# Mutating a nanobody against an Actinomycetes protein

The target is an unannotated protein from an Actinomycetes bacterium, or possibly one domain of it: MELEGTATVEQLIARYAHAIDDRRFDDAGRLFATDARLVVGRHTFDGRDAIVATMLAAAASSEPGKHICTNIDAEVDGMHATVASDFVMIASNRTVSSAGRYLDQLICTNGRWQFQQRQIVVTIK

The starting nanobody, numbered sequentially along its chain: QVQLVESGGGLVQAGGSLRLSCAASGSLSGVLLMGWYRQAPGKQRELVAAIVNGTKIVYADSVKGRFTLSRDNAKNTVYLQMNSLKPEDTAVYYCNVLQNRMYWGQGTQVTVSS

The predicted pose of the binder on its target:
């Protein structure tokens, strides 16, 4: 059985970070609803396939590294949640290459949380 | 409002070569990625090769060293040169462009006979 989401909000955020770092972009895409939206600065990307392609494009322009996700502030309301969390990107040369905030809207379907929208706000480059 | 016109597919013997082309037209500002995906019967669509941010070229591991993606900026066209073709390369090949969403061509069949 393939899981398209996770049982907890924290698990979802962790699996995203692991999948992105491992460059498993199809796996990362399954953490999003099929009609989800990704917002990066003033750009939006609509649909799971576009989001996966955006991840692939970002990886092509960067070195592998580690996303450390923390300060997870979630408000759960039934089958919906909003989450603000922080990330720090540690590059392969062991320096902090960026840091910022994820602003997420989540939906729970059949006991599994998925991103309906993720906004990435880079505050330190 | 992106239109994609693909050409170049067909039947070829193993070890042979094909060249696919895809011309893009319409509103092309903000293109983040342009390239090729493929889908074999019963399998998920997978990336083959793409130009990212207008400069970087990404290849699937399965085609690296055998396929070459190139671009003619004046014609907004990408080409996929496929050499040393294998039966497992048999698939429908789709040209694609990423802006705020994915735009897909109609697909062109590539069949590699043993």
């Amino acid at each position: 059985m393939e899981l398209e989401g996770t049982a907890t909000v924290e698990q979802l955020i962790a699996r995203y970070a692991h999948a992105i770092d491992d460059r498993r972009f199809d796996d990362a895409g399954r953490l999003f609803a099929t009609d989800a939206r990704l917002v990066v600065g003033r750009h939006t990307f609509d649909g799971r396939d576009a989001i996966v392609a955006t991840m692939l494009a970002a990886a092509a322009s960067s070195e592998p590294g580690k996303h450390i996700c923390t300060n997870i502030d979630a408000e759960v309301d039934g089958m919906h949640a909003t989450v603000a969390s922080d990330f720090v990107m540690i590059a392969s040369n062991r320096t902090v290459s960026s840091a910022g905030r994820y602003l997420d809207q989540l939906i729970c379907t059949n006991g599994r949380w998925q991103f309906q929208q993720r906004q990435i706000v880079v505050t330190i480059k | 409002q992106v239109q994609l016109v693909e050409s170049g597919g067909g039947l070829v013997q193993a070890g042979g070569s094909l060249r696919l082309s895809c011309a893009a037209s319409g509103s092309l500002s903000g293109v983040l990625l342009m390239g090729w995906y493929r889908q074999a019967p019963g399998k998920q669509r997978e990336l083959v090769a793409a130009i990212v941010n207008g400069t970087k070229i990404v290849y699937a591991d399965s085609v690296k060293g055998r396929f070459t993606l190139s671009r003619d900026n004046a014609k907004n066209t990408v080409y996929l040169q496929m050499n040393s073709l294998k039966p497992e390369d048999t698939a429908v090949y789709y040209c694609n462009v990423l802006q705020n969403r994915m735009y897909w061509g109609q697909g062109t069949q590539v069949t590699v006979s043993s």

All structures and mutation effects here come from computational prediction, not measurement.

## Candidate 1

What does Lys56→Ser/Leu98→Trp/Met102→Leu do to the starting nanobody?

Result: It is a much poorer predicted binder, with no reliable placement on the target. In CDR3, Leu98 and Met102 originally rest against the target's helical Ala50 and Ala53, while CDR2's Lys56 only grazes target Ala60. Tryptophan may be too bulky there, but the three effects cannot be separated.

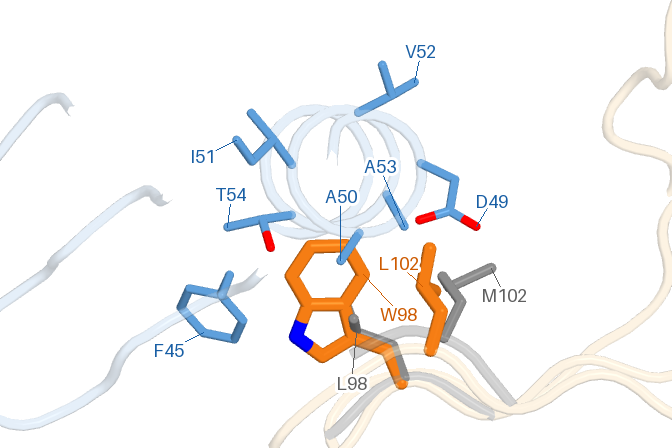
Leu98→Trp/Met102→Leu laid onto the earlier pose near target Phe45, Asp49, Ala50 and Ala53, with old side chains gray, new ones orange and target residues blue. The close-ups each come from a single predicted structure, whose polar contacts are dashed; the text goes by what most predictions agree on, which may be fewer bonds.

## Candidate 2

How does Leu32→Met/Asn100→Gln/Arg101→Met fare?

Result: The modelled interface deteriorates sharply, and the binder's position becomes uncertain. Before mutation, CDR1's Leu32 touches target Phe45 and Ala57. In CDR3, Asn100 forms a backbone-to-backbone hydrogen bond with target Asp46, which Arg101 brushes. Removing a positive charge near that aspartate could contribute.

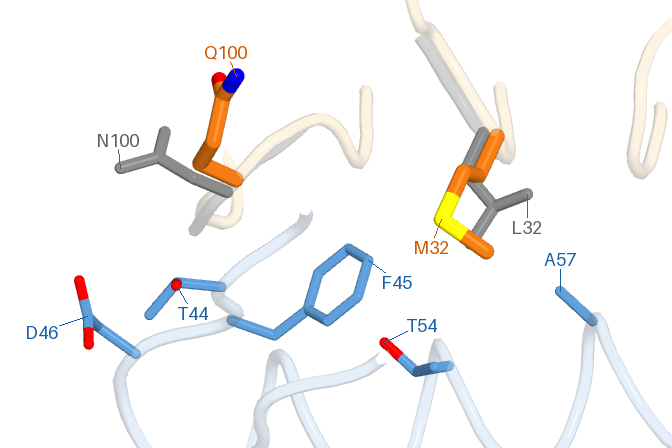
Asn100→Gln/Leu32→Met beside target Phe45, Asp46 and Ala57.

## Candidate 3

What follows from Leu32→Val/Leu98→Phe/Met102→Arg?

Result: This candidate is far inferior by the score and has no dependable docking. It shortens the side chain facing target Phe45, then puts a ring and a charge against target Ala50 and Ala53, a small nonpolar patch that may suit neither.

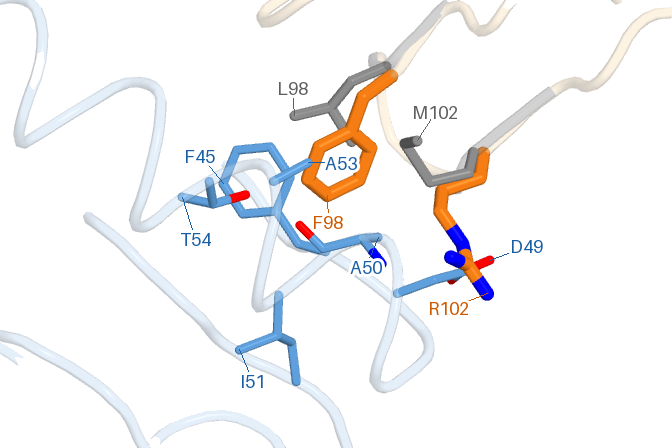
Leu98→Phe/Met102→Arg laid onto the earlier pose near target Asp49, Ala50 and Ala53.

## Candidate 4

Does Gln99→Met in CDR3 make a difference?

Result: It gives a better predicted binder and is carried forward. Both the polar glutamine and the nonpolar methionine only skim target Phe45. The neighbouring binder Leu98 gains a contact with target Thr54, so the benefit may come indirectly from how the loop sits.

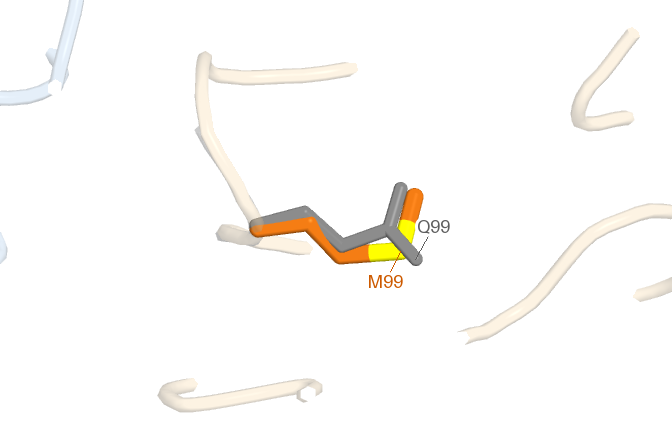
Gln99→Met, with no target residue close enough to be drawn.

## Candidate 5

With Met99 in place, what does Val58→Ile/Asn100→Pro/Met102→Ala do?

Result: The modelled interface deteriorates greatly, and the binder shifts. CDR2's Ile58 meets target Ala57, Pro100 keeps the backbone bond to target Asp46, and Ala102 touches target Asp49 and Ala50 but not Ala53. Framework Tyr37 and Gln44 gain hydrogen bonds, while CDR2's Val52 and Asn53 lose their hold on target Ala57, Ala60 and Ser61. Here the exchange apparently does not pay.

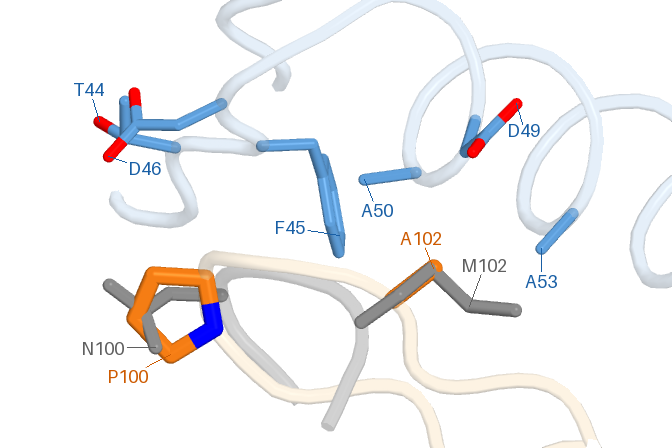
Met102→Ala/Asn100→Pro near target Asp46, Asp49, Ala50 and Ala53.

## Candidate 6

What happens with Leu32→Phe/Asn100→Pro?

Result: Predicted binding is much poorer than for the best design so far, and no trustworthy pose emerges. Leu32 had fitted against target Phe45, Thr54 and Ala57. A larger ring there and a stiffer CDR3 may be hard to accommodate together in this arrangement.

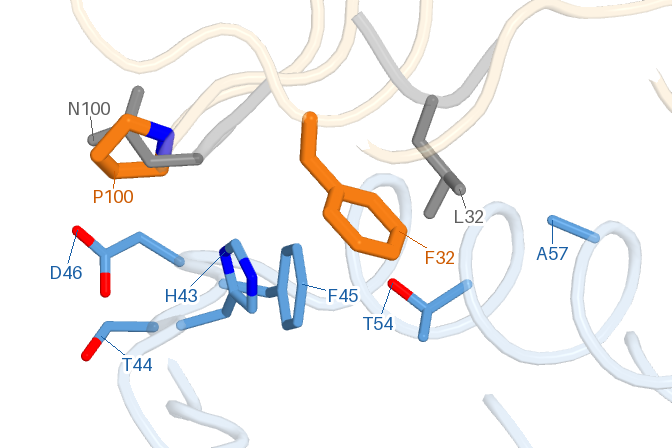
Asn100→Pro/Leu32→Phe near target Phe45, Asp46, Thr54 and Ala57.

## Candidate 7

What is the effect of Arg101→His alone?

Result: The design is far inferior by the score. Arginine lightly touches target Asp46 and Ala50, and histidine only Asp46. Binder Asn100 also loses its backbone bond to target Asp46, and Leu98 its contact with target Thr54. Despite its slight contacts, the long, positive arginine may help position CDR3.

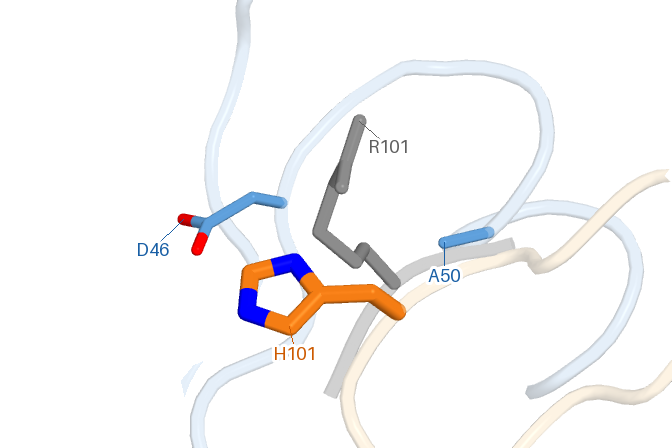
Arg101→His beside target Asp46 and Ala50.

## Candidate 8

How does the design respond to Leu32→Gly?

Result: It becomes a much poorer predicted binder that cannot be placed with confidence. Glycine removes the side chain touching target Phe45, Thr54 and Ala57 and makes CDR1 more flexible. Either consequence could explain the loss.

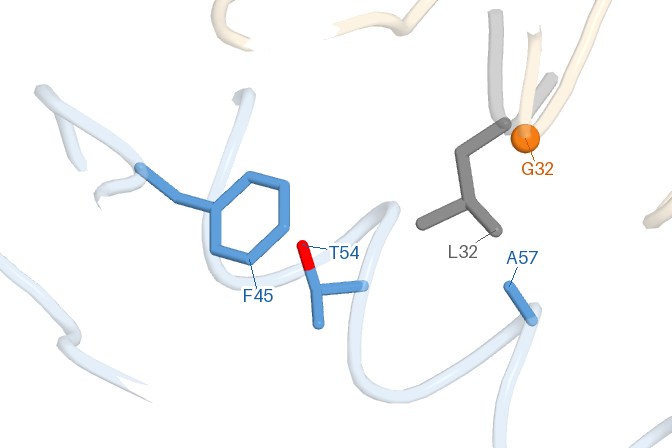
Leu32→Gly near target Phe45, Thr54 and Ala57.

## Candidate 9

What does Leu32→Phe/Val58→Ile/Met102→Ala bring?

Result: The modelled interface improves, and all three mutations join Met99 in the best design so far. The binder shifts, with Phe32 lying against target His43 and Phe45, Ile58 grazing target Ala57, and Ala102 touching target Asp49 and Ala50.

Binder Val52 and Asn53 give up their contacts. In exchange, framework Tyr37 hydrogen-bonds to the backbone of target Ala53 and touches target Leu56, while framework Gln44 bonds to the backbone of target Arg23. Each mutation has appeared in an unsuccessful candidate, so the combination seems to matter.

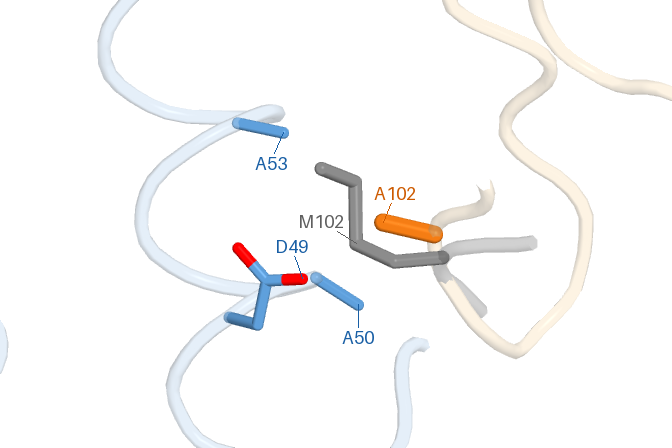
Met102→Ala beside target Asp49, Ala50 and Ala53.

## Candidate 10

What if Phe32→Leu restores the original residue?

Result: The revertant is far inferior by the score, so phenylalanine matters in this background. Leucine still reaches target His43 and Phe45, but binder Gln44 loses target Arg23, Phe25 and Leu56. A new salt bridge from binder Arg45 to target Asp26 does not compensate. A flat ring probably fits the two target rings better and steadies the whole pose.

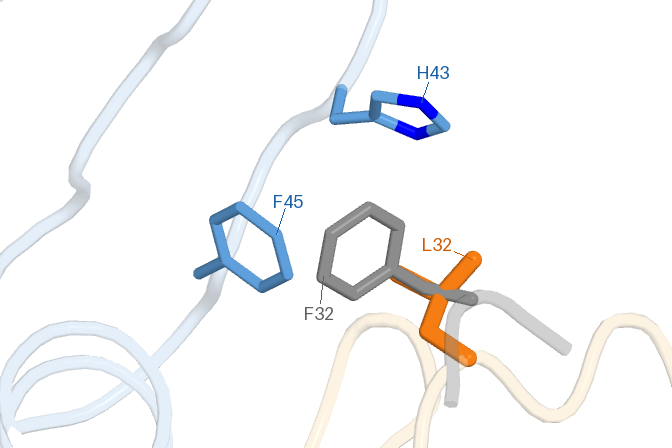
Phe32→Leu against target His43 and Phe45.

## Candidate 11

How does Leu98→Phe fare on its own?

Result: Predicted binding is much poorer, with no credible pose. Leu98 nestles among target Phe45, Ala50 and Ala53, where a strand meets a helix. Phenylalanine is also hydrophobic, so its larger, rigid shape is the likely problem.

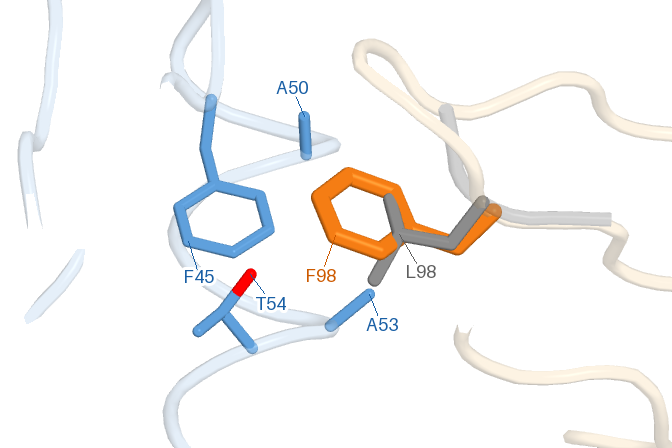
Leu98→Phe among target Phe45, Ala50, Ala53 and Thr54.

## Candidate 12

What comes of Ala102→Asn?

Result: The modelled interface deteriorates markedly. Asparagine replaces alanine's contacts with target Asp49 and Ala50 with a hydrogen bond to the Asp49 backbone. Meanwhile, binder Tyr37 loses its bond to target Ala53 and its contact with target Leu56, and binder Gln44 its bond to target Arg23. The local gain seems to come at the framework's expense.

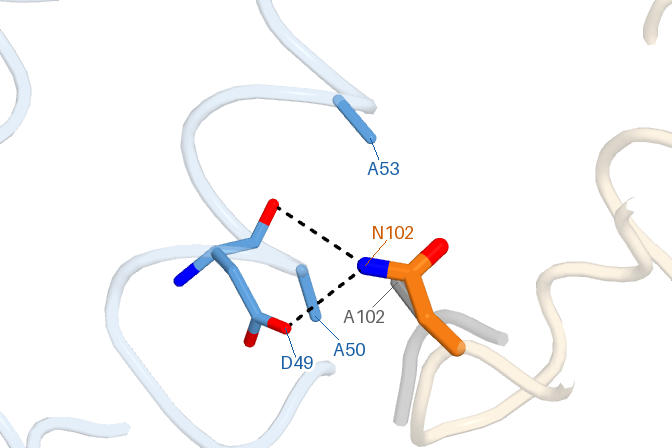
Ala102→Asn beside target Asp49, Ala50 and Ala53.

## Candidate 13

What does Leu33→Tyr/Leu98→Val do?

Result: This is a far poorer predicted binder, and its pose shifts. In CDR1, Leu33 had skimmed target Ala57, whereas Tyr33 presses on target Ala53. The shorter Val98 keeps target Phe45 and Ala50 but loses Ala53. Binder Phe32 leaves target His43, and the Tyr37 and Gln44 bonds to target Ala53 and Arg23 disappear. Either mutation could be responsible.

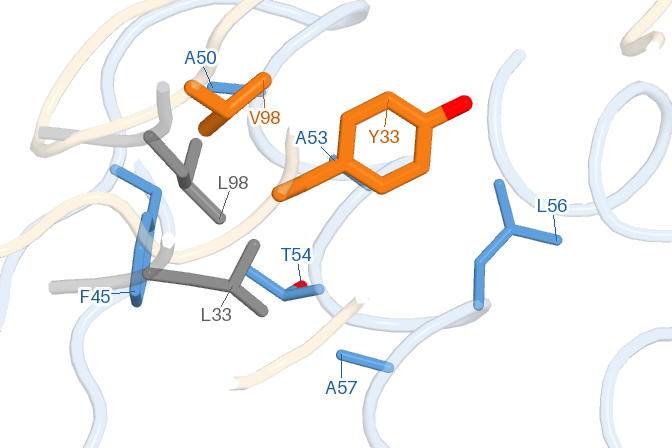
Leu98→Val/Leu33→Tyr near target Phe45, Ala50, Ala53 and Ala57.

## Candidate 14

And Leu33→Val alone?

Result: By the score it is far inferior. Both side chains only graze target Ala57, so direct contacts explain little. Binder Gln44 loses target Leu56 and binder Trp104 loses target Ala53, hinting that Leu33 supports the shape of the binding face.

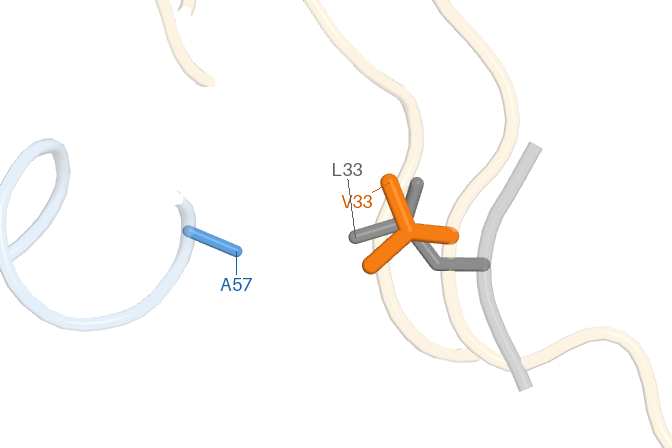
Leu33→Val near target Ala57.

## Candidate 15

Does Gly30→Asn in CDR1 change anything?

Result: Predicted binding is essentially unchanged, and the mutation is not kept. Glycine has no consistent target contact, while asparagine hydrogen-bonds to target Arg42. Such a peripheral bond may offer little over bonding with water.

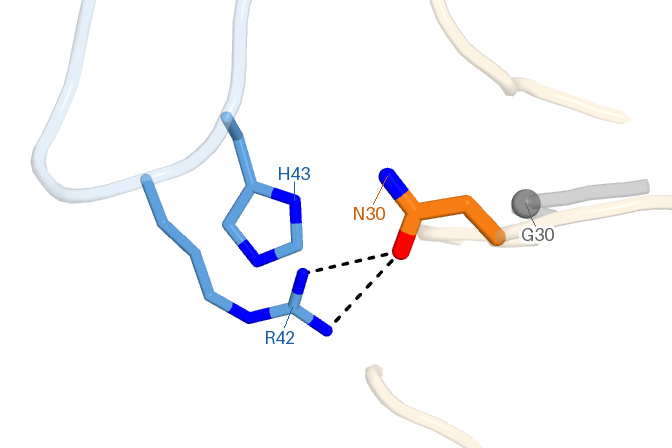
Gly30→Asn near target Arg42 and His43.

## Candidate 16

What is the outcome of Phe32→Tyr/Asn100→Pro?

Result: The candidate is superior by the score and becomes the best design so far. Tyr32 keeps the aromatic contact with target His43 and Phe45. Pro100 retains the backbone bond to target Asp46 and trades asparagine's additional hydrogen bond for packing against that residue. Proline may stiffen the loop usefully, but it also appears in unsuccessful candidates 5 and 6, and neither mutation is tested alone.

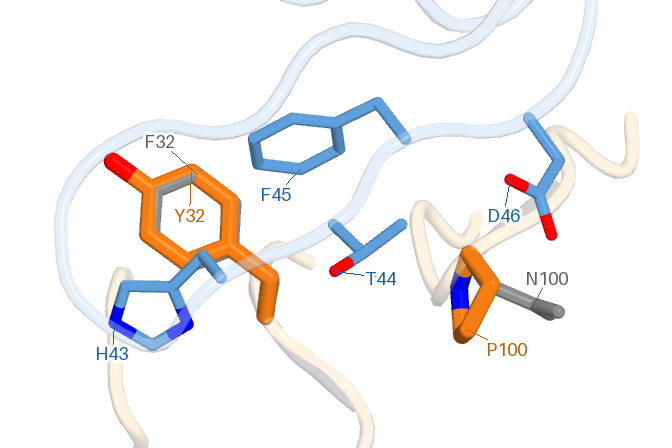
Asn100→Pro/Phe32→Tyr along target His43, Thr44, Phe45 and Asp46.

## Candidate 17

How does Arg101→Asn/Ala102→Asn perform?

Result: The modelled interface deteriorates severely, leaving no reliable docking. The pair removes the positive charge near target Asp46 and puts a polar amide where alanine met target Asp49 and Ala50. This agrees with the earlier losses from single mutations at both positions.

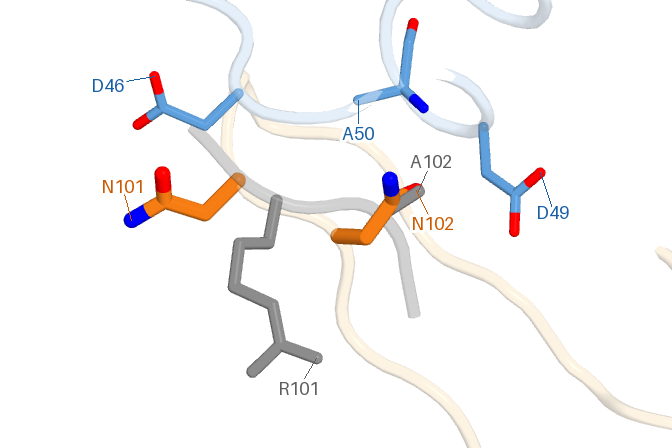
Ala102→Asn/Arg101→Asn near target Asp46, Asp49 and Ala50.

## Candidate 18

What happens with Ile58→Leu/Pro100→Thr/Ala102→Tyr?

Result: It is a much poorer predicted binder. Leu58 sits more firmly against target Ser61, Thr100 preserves proline's contacts with target Asp46, and Tyr102 adds target Ala53. However, binder Trp104 loses its hydrogen bond to target Asp49, and binder Gln44 exchanges target Phe25 and Leu56 for Arg24. The bulky tyrosine may displace Trp104, though its effect is not isolated.

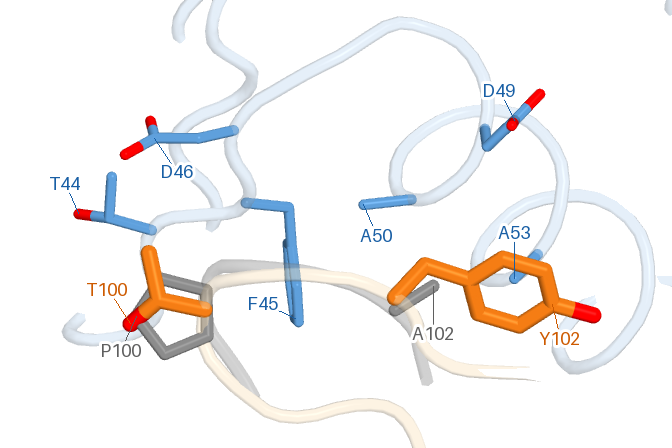
Pro100→Thr/Ala102→Tyr near target Asp46, Asp49, Ala50 and Ala53.

## Candidate 19

What does Ile58→Ala/Pro100→Gly/Ala102→Met produce?

Result: The design is far inferior by the score. Ala58 only brushes target Ala60, Gly100 keeps the backbone bond to target Asp46 without proline's packing, and Met102 reaches target Ala53 again. Binder Val52 and Lys56 pick up target Ala57 and Ser61 respectively, but binder Tyr37 loses target Ala53 and Leu56. Methionine may compete with Tyr37 for room, and glycine may loosen the loop.

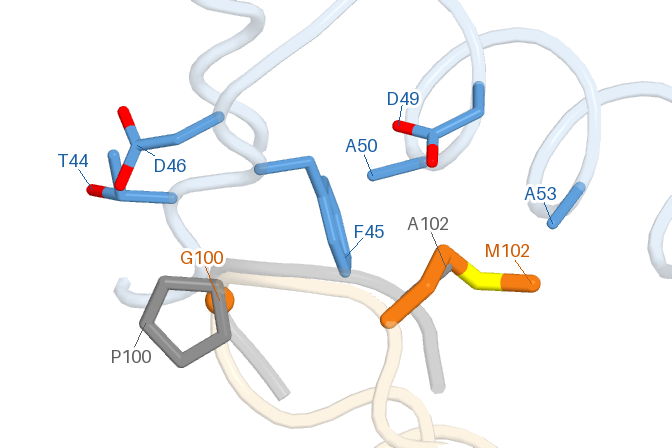
Pro100→Gly/Ala102→Met near target Asp46, Asp49, Ala50 and Ala53.

## The final design

Candidate 16 is the best overall, a far better predicted binder than the start, with a confidently modelled interface. It carries Leu32→Tyr/Val58→Ile/Gln99→Met/Asn100→Pro/Met102→Ala.

Its sequence is: QVQLVESGGGLVQAGGSLRLSCAASGSLSGVYLMGWYRQAPGKQRELVAAIVNGTKIIYADSVKGRFTLSRDNAKNTVYLQMNSLKPEDTAVYYCNVLMPRAYWGQGTQVTVSS

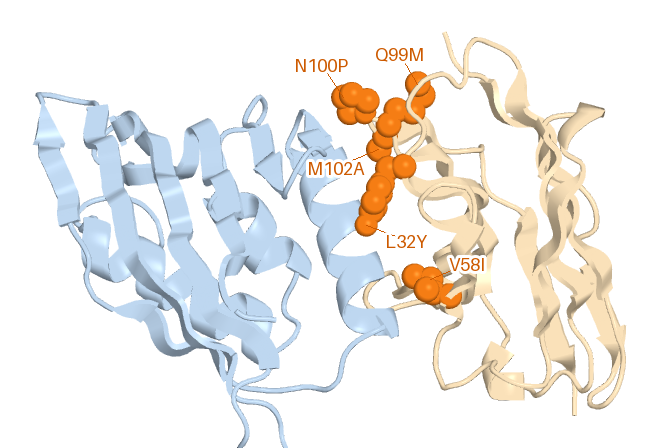
The final complex, with the target pale blue, the binder pale orange and the side chains that differ from the start as orange spheres.

## What does this target want from a binder?

The predictions favor a binder that covers both the target's His43–Asp46 strand and the adjacent helix. Along the strand, they prefer an aromatic residue at binder position 32 against target His43 and Phe45, and a backbone hydrogen bond from position 100 to target Asp46, which proline supplies in the final setting. Between strand and helix, they favor a medium-sized aliphatic side chain, Leu98, against target Phe45, Ala50, Ala53 and Thr54. In the final pose, a small Ala102 suits target Asp49 and Ala50.

The framework carries much of the remaining modelled interface. Binder Tyr37 bonds to the backbone of target Ala53, Gln44 to the backbone of target Arg23 and Phe25, and Trp104 to target Asp49. Binder Arg45 rests against target Leu56, and Leu47 against target Ala57 and Ala60.

The predictions also favor keeping the binder's Leu33, Met99 and Arg101, despite their slight direct contacts. They disfavor glycine at 32, aromatic bulk at 98, asparagine and probably larger residues at 102, and any new local contact that costs the framework its hold on the target.